Shaping a minibinder for a DUF6593 protein from Roridomyces roridus

Our target is a DUF6593 domain-containing protein from the fungus Roridomyces roridus. The site we are looking at is built mostly from loops and a neighboring helical stretch, which offer hydrophobic side chains alongside exposed backbone.

Here is the target: MSANTHMNPYCAWSNTQVRHAVPVATSVHGALPFAADTCTSNMVSFQFTAFNPTILNCTVLASNMTAHYRITTDFSMAGYTTLKNQDGRNIALIEWRRDKPLVEIRNMVVKQFVAHWLKLADDSIHHTMKVKGQKYIWVTPQPNTTRLYPAGNHTTPDLLAQITCAEDGVVSLDLAPSVITSGLQDTCIVATFLLQCGFTSIEGILIEGRAAPEM

And here is the starting binder, 66 residues long: SYIKKQKIIQKILKIFLKALGVPFQELIAAFQVLGRFSEEELKEILKKAKSKEGIEKIFEELMKMQ

In silico complex, binder last:
């Protein structure tokens, strides 16, 4: 019986093939040589930096690519956050509105409620993300790490993206090459922003108020 | 730490929404302002947020800072 909603099958990482250690046995810190592992060493990294003072106004730098983004938030009458690419083009807009925020991503996500696009699952641990008919899940196995996987029943799902939040507040996003070649880079930047910007704090409040269970 | 600060900010935002019913965009603006405070300052804000009158005063002060 799968009664425990806290058990996320996408967090099962015990399939590690730890079958051999080339004999630098003095590596007592558990540091594995990842030089040939394309899963993490081949990822493209972005860093959300220059917070003023939060991710709502920041710059996104690529560490191995020239592409970067600018995130700006205007608290005037309509209240929205704009994401621009390095050419100065708007690639996404978040409208905070009075009630529920809206998101749209150029050519990728039609205008819709953020809560419908990044839908918090019943287990309150992961978010479902739909893009052009494909489903993905963002899973947070520990407080400072969030990972993107393809949705579905997989024994060893491919890691598509990883968000890491450092103690000093730097937010990093690592993308698998397949994410970039499938055109999901902008989408993952926007999803990272939404997952880190306080939306999840407010999302929890909305869920509590939506269906207050009686005793 | 940053993670601890975010948890305290989340509690404060929940208090604002539940007690005052402020629009979502004002909660996001409050998030931005609260990011300027230290963990110790955020704990003090949380302590002062005990009555609706106190919560309203805190919120008004934050909105003046944006």
């Amino acid at each position: 019986m799968s009664a425990n909603t806290h058990m996320n099958p996408y967090c099962a990482w015990s399939n590690t093939q730890v079958r051999h250690a080339v004999p630098v046995a003095t590596s007592v810190h558990g540091a594995l040589p990842f030089a040939a592992d394309t899963c993490t060493s081949n990822m493209v990294s972005f860093q959300f930096t220059a917070f003023n003072p939060t991710i709502l106004n920041c710059t996104v730098l690529a560490s191995n690519m020239t592409a970067h983004y600018r995130i700006t938030t205007d608290f005037s009458m309509a209240g929205y956050t704009t994401l621009k690419n390095q050419d100065g083009r708007n690639i996404a807009l978040i409208e905070w509105r009075r009630d529920k925020p809206l998101v749209e991503i150029r050519n990728m996500v039609v205008k819709q409620f953020v809560a419908h696009w990044l839908k918090l699952a019943d287990d309150s641990i992961h978010h479902t993300m739909k893009v052009k008919g494909q489903k993905y899940i963002w899973v947070t196995p520990q407080p400072n790490t969030t990972r993107l996987y393809p949705a579905g029943n997989h024994t060893t799902p491919d890691l598509l993206a990883q968000i890491t939040c450092a103690e000093d507040g730097v937010v990093s996003l690592d993308l698998a090459p397949s994410v970039i070649t499938s055109g999901l880079q902008d989408t993952c930047i926007v999803a990272t922003f939404l997952l880190q910007c306080g939306f999840t704090s407010i999302e929890g409040i909305l869920i509590e108020g939506r269906a207050a269970p009686e005793m | 730490s940053y993670i601890k600060k975010q948890k305290i900010i989340q509690k404060i935002l929940k208090i604002f929404l539940k007690a005052l019913g402020v629009p979502f965009q004002e909660l996001i603006a409050a998030f931005q302002v609260l990011g300027r405070f230290s963990e110790e300052e955020l704990k003090e804000i949380l302590k002062k947020a005990k009555s609706k009158e106190g919560i309203e005063k805190i919120f008004e002060e934050l909105m003046k800072m944006q």

None of these binders has been made or tested, so every structure and outcome is a prediction. In the starting model, the binder's second helix lies against target L56, F75 and W96, while its first helix reaches target G169 and I205. Each variant is built on the running best and compared with it.

We begin with I28V in the second helix, where the isoleucine rests against target L56, F75 and W96. After I28V, the predicted affinity is much higher. Valine keeps those neighbors and adds target F199, perhaps because a smaller side chain lets the helix settle closer. This becomes the running best.

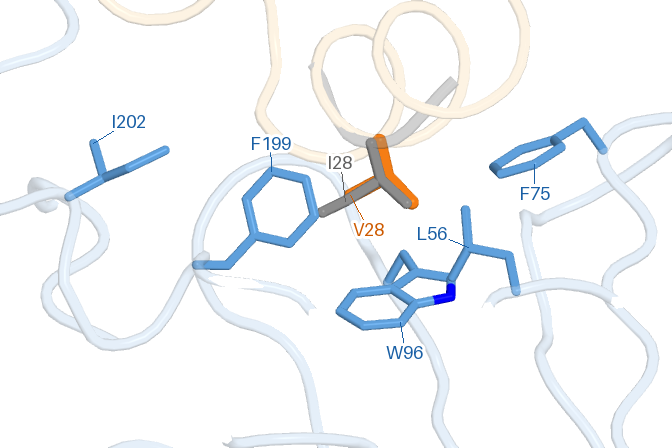
I28V among target L56, F75, W96 and F199, with the old side chain gray, the new one orange and target residues blue. Each close-up shows one of several predicted models, with close polar atoms joined by dashes; only those that persist from model to model count as bonds in the text.

Next is L13A/Q25A. Binder L13, in the first helix, touches target F199; Q25, in the second, meets target W96 and shares a backbone hydrogen bond with target R97. The pair is predicted to reduce affinity sharply, and is dropped. A13 has no lasting contact, A25 retains only W96, and the binder shifts, taking its F31 away from target T54 and L56. Either truncation could be responsible.

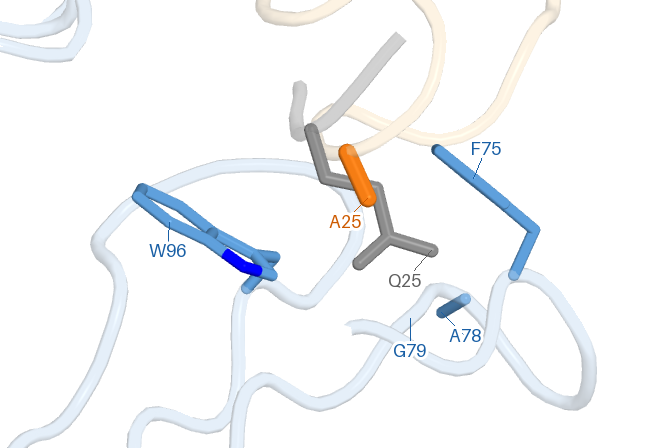
Q25A near target F75, A78 and W96, with the old binder overlaid on the new pose.

F31L replaces a second-helix ring lying against target T54, L56 and F199. The sequence containing it is expected to bind more loosely. Leucine has the same neighbors, but binder Q25 loses its hold on target R97. The broader ring may help keep the helix seated.

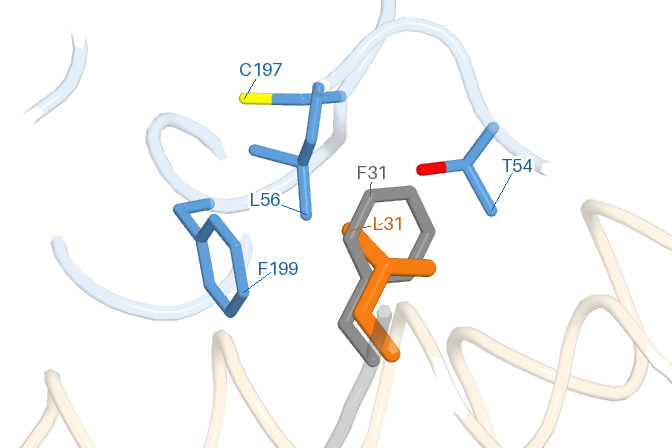
F31L beside target T54, L56 and F199.

Now consider L17I/Q32W. First-helix L17 touches target I205. Second-helix Q32 lies against target P53, L56 and F75, and hydrogen-bonds to T54 and the backbone of N52. This variant is predicted to leave the binder far less able to bind. The binder moves, with I17 meeting target L206 and W32 turning to target M7, N8 and P9. Tryptophan may be too bulky for glutamine's niche, though the two substitutions cannot be separated.

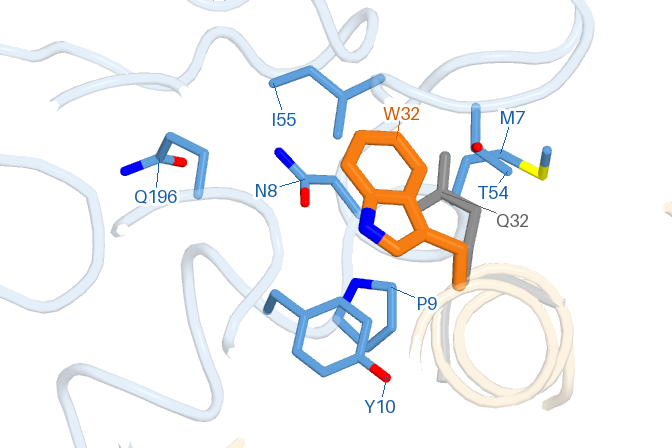
Q32W near target M7, N8 and P9, with the old binder overlaid on the new pose.

V28L returns to the valine nestled among target L56, F75, W96 and F199. After this substitution, the computed affinity is much lower. Leucine loses F75 and F199, the binder is displaced, and its Q25 loses the backbone bond to target R97. A longer side chain, branching farther out, seems to fit poorly.

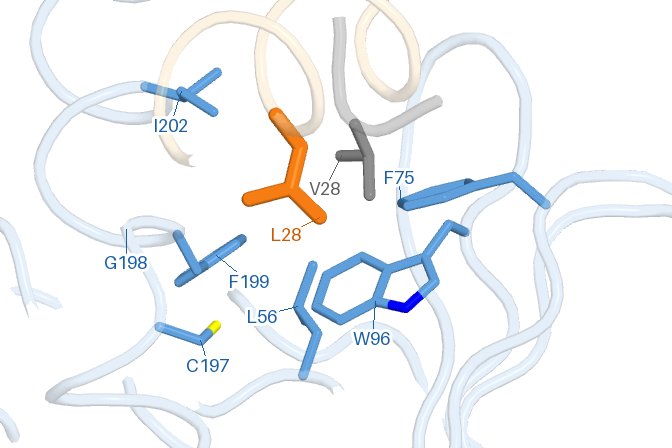
V28L among target L56, F75, W96 and F199.

V28M puts a flexible, unbranched chain into that same hydrophobic cluster. It reduces the predicted affinity, though less severely. Methionine trades target F199 for C197 as the binder repositions. Flexibility may soften the cost of extra size, but V28 stays.

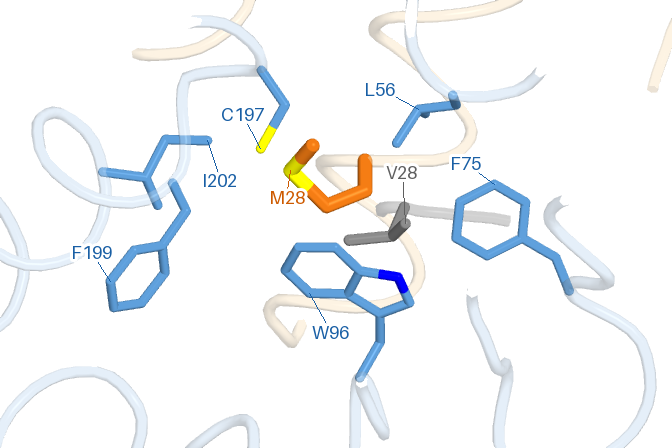
V28M with target L56, F75, W96 and C197.

V22E changes a residue in the loop between these helices that only grazes target R210. The resulting sequence is modelled as binding more loosely. Glutamate forms no salt bridge or other persistent contact, while binder Q6 picks up target C11. These contacts do not explain the loss.

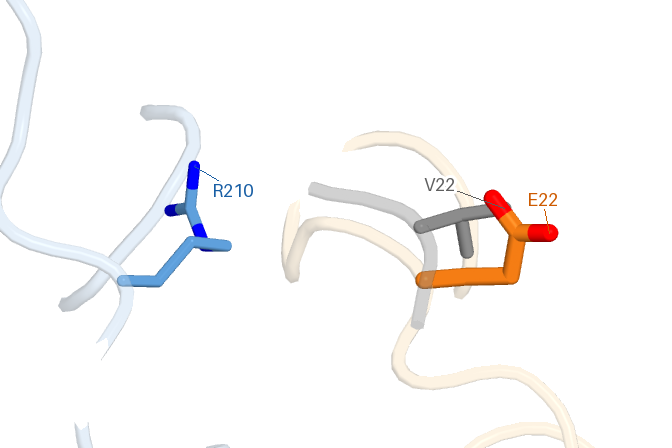
V22E near target R210.

Y2H alters the start of the first helix, where tyrosine touches target F51 and G169. The binder is expected to be about as able to bind as before. Histidine keeps only G169, suggesting that the F51 contact adds little. With no gain, the running best keeps Y2.

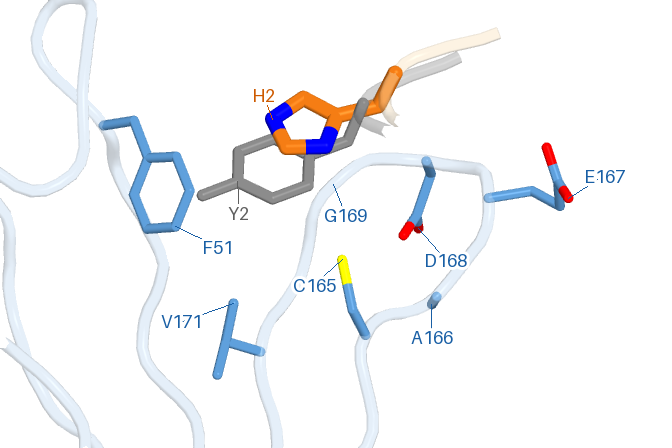
Y2H near target F51, C165 and G169.

Now we take L13A alone, trimming the leucine that meets target F199. After L13A, the predicted affinity is much lower. Alanine merely brushes target I202, so lost hydrophobic packing is the likely cause. This could account for the L13A/Q25A result, although it does not show that Q25A is harmless.

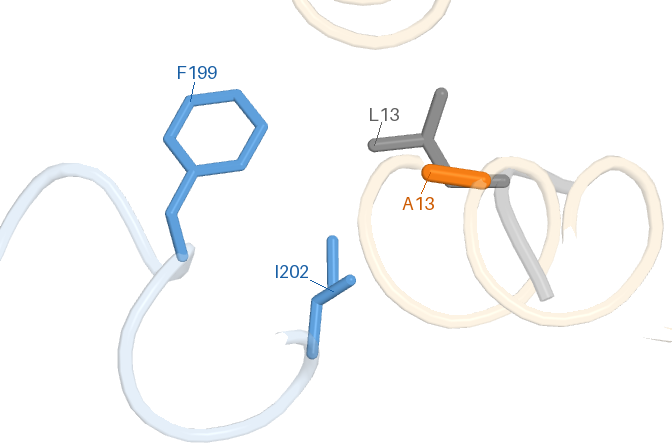
L13A beside target F199 and I202.

Q32E puts a charge on the side chain that hydrogen-bonds to target N52 and T54. The substitution is roughly neutral for predicted affinity, and is not kept. Glutamate loses those bonds but still lies against target P53, L56 and F75. Shape may therefore matter more here than hydrogen bonding.

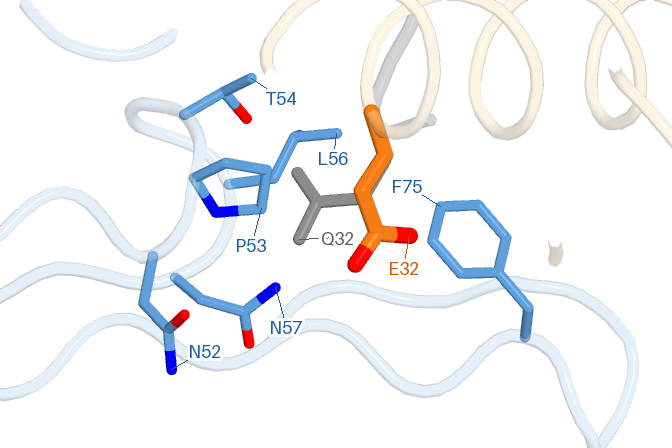
Q32E with target N52, P53, T54, L56 and F75.

L13M/L27M changes two leucines near target F199: L13 presses against it, while second-helix L27 only skims it. This sequence is predicted to bind far more loosely. The methionines make the same contacts, which leaves the loss unexplained. Their flexibility may cost something, or the binder's own packing may suffer, but we cannot blame either one alone.

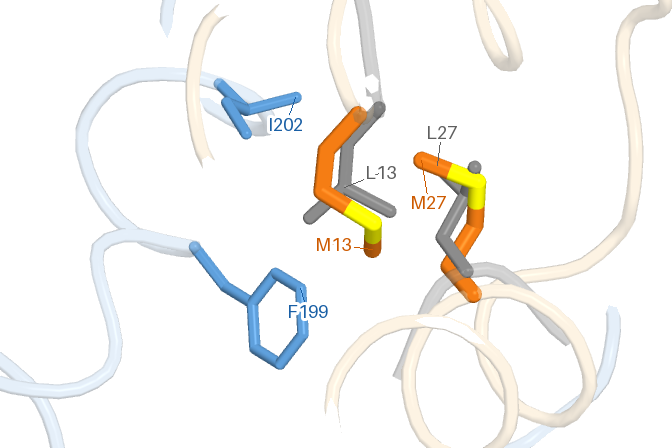
L13M/L27M near target F199 and I202.

Y2N/F24Y changes the tyrosine beside target F51 and G169, together with second-helix F24, which sits among target W96, D99, P101 and F199 and bonds backbone to backbone with R98. The variant is expected to leave the binder less able to bind. N2 loses F51, and Y24 keeps the backbone bond but exchanges W96 and F199 for I202. The added hydroxyl may suit this pocket poorly, though N2 could also contribute.

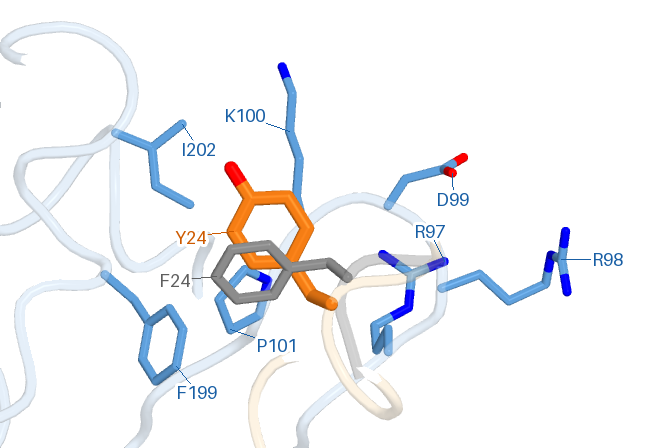
F24Y among target R98, D99, P101, F199 and I202.

Q10M replaces a first-helix glutamine in light contact with target C197, G198, S201 and I202. After Q10M, the computed affinity is about the same. Methionine settles against G198 and I202, but the binder shifts and its L17 leaves target I205. Gain and loss may cancel, and Q10 stays.

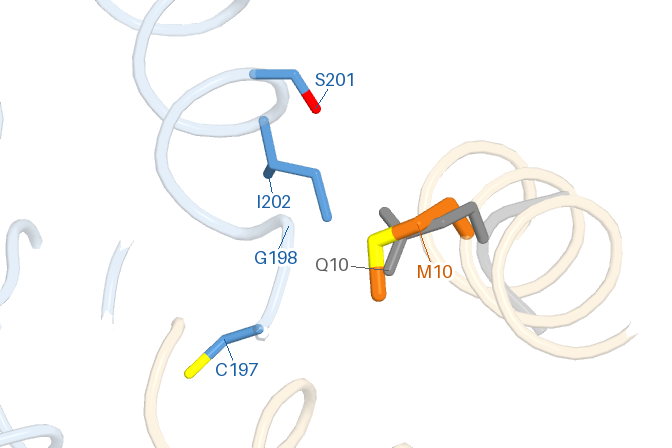
Q10M beside target C197, G198, S201 and I202.

S1Y enlarges the binder's first residue, which just reaches target E167. The substitution reduces predicted affinity. Tyrosine finds no stable partner, and the binder moves, separating its Y2 from target G169 and loosening its Q25 against target R97. The ring apparently disturbs the fit without offering anything in return.

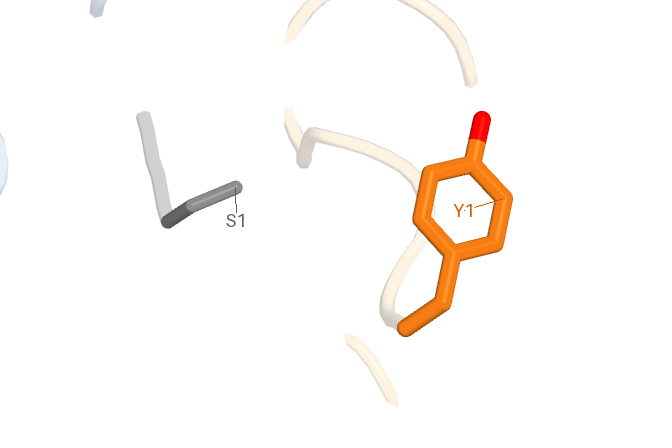
S1Y, with the old binder overlaid on the new pose and no target residue close enough to draw.

In K11Q/Q25N, first-helix K11 has no regular partner on the target, while Q25 lies against target W96 and R97. The sequence containing both is predicted to bind more tightly, and becomes the running best. Q11 still makes no lasting contact. N25 keeps glutamine's contacts, including the R97 backbone bond, adds target A78 and R98, and hydrogen-bonds to the A78 backbone. Binder Y2 also gains target C165. The shorter amide plausibly fits these loops better, but neither substitution is tried alone.

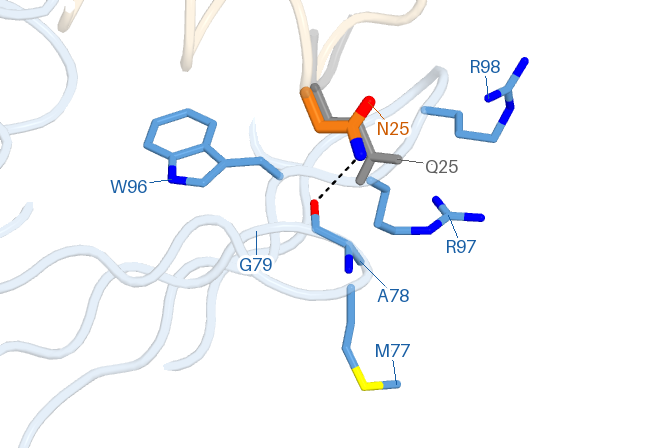
Q25N among target A78, W96, R97 and R98.

I3S/Q32T changes first-helix I3, which touches target N144 and C165, and the glutamine bonded to target N52 and T54. The binder is predicted to be far less able to bind. S3 disengages, T32 loses the hydrogen bonds and target L56, and binder N25 no longer packs against target A78. Both new side chains may simply be too short, and their shares of the loss are unknown.

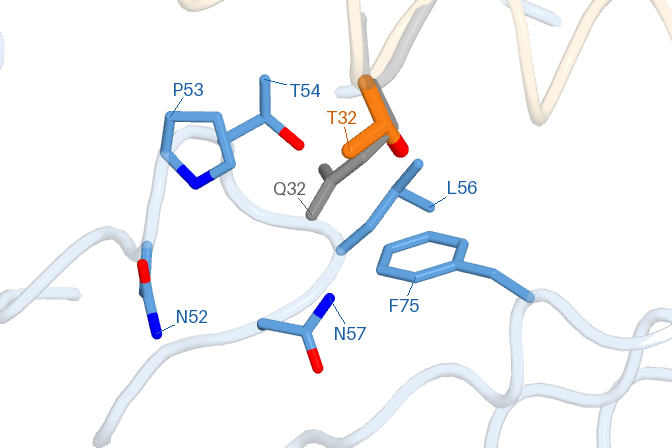
Q32T with target N52, P53, T54, L56 and F75.

V28I/R36E replaces the valine among target L56, F75, W96 and F199, and reverses the charge of second-helix R36, which leans on target P53. After these substitutions, the predicted affinity is much lower. E36 still touches P53, but I28 misses F75, and the binder shifts, losing contacts at its Y2, I3 and F24. That agrees with the earlier preference for valine, so the effect of R36E remains uncertain.

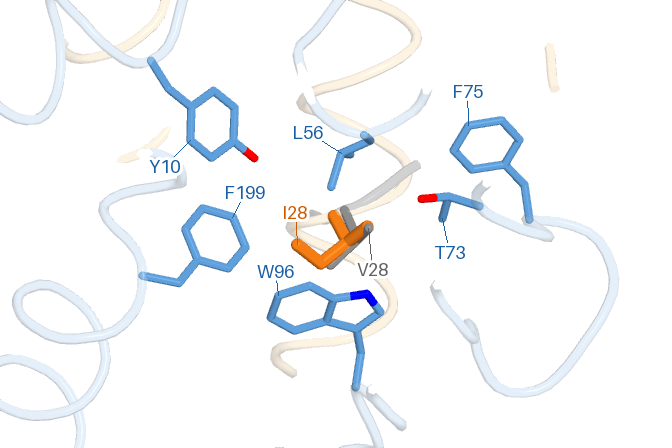
V28I among target L56, F75, W96 and F199.

The best design overall carries K11Q/Q25N/I28V and is predicted to bind much more tightly than the start.

Its sequence is: SYIKKQKIIQQILKIFLKALGVPFNELVAAFQVLGRFSEEELKEILKKAKSKEGIEKIFEELMKMQ

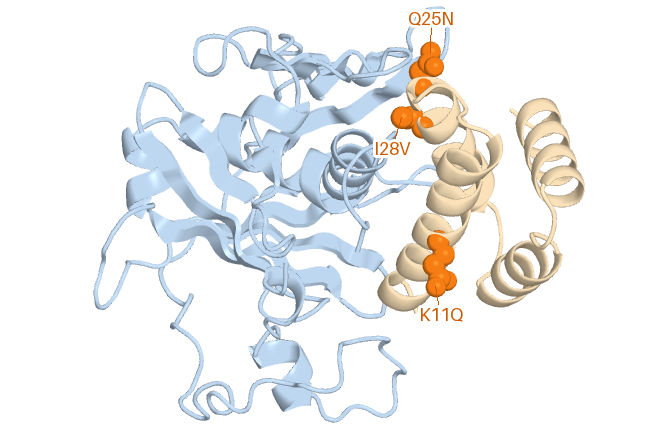
The whole final complex, with the target pale blue, the binder pale orange and the K11Q/Q25N/I28V side chains as orange spheres.

So what does this target want? The predictions favor closely fitted hydrophobic side chains around target L56, F75, W96 and F199. On the binder, the clearest cases are a compact valine at 28, leucine rather than alanine at 13, and phenylalanine rather than leucine at 31. Paired substitutions give more tentative support to phenylalanine at 24, isoleucine at 3, and a short amide at 25 that reaches the target's loop backbone. At binder position 32, glutamine and the similarly shaped glutamate serve about equally, and positions 2 and 10 tolerate histidine and methionine respectively.

The predictions argue against larger side chains at binder position 28, glutamate at 22 and tyrosine at 1. Less directly, they also discourage tryptophan or threonine at 32, and methionines at 13 and 27 together.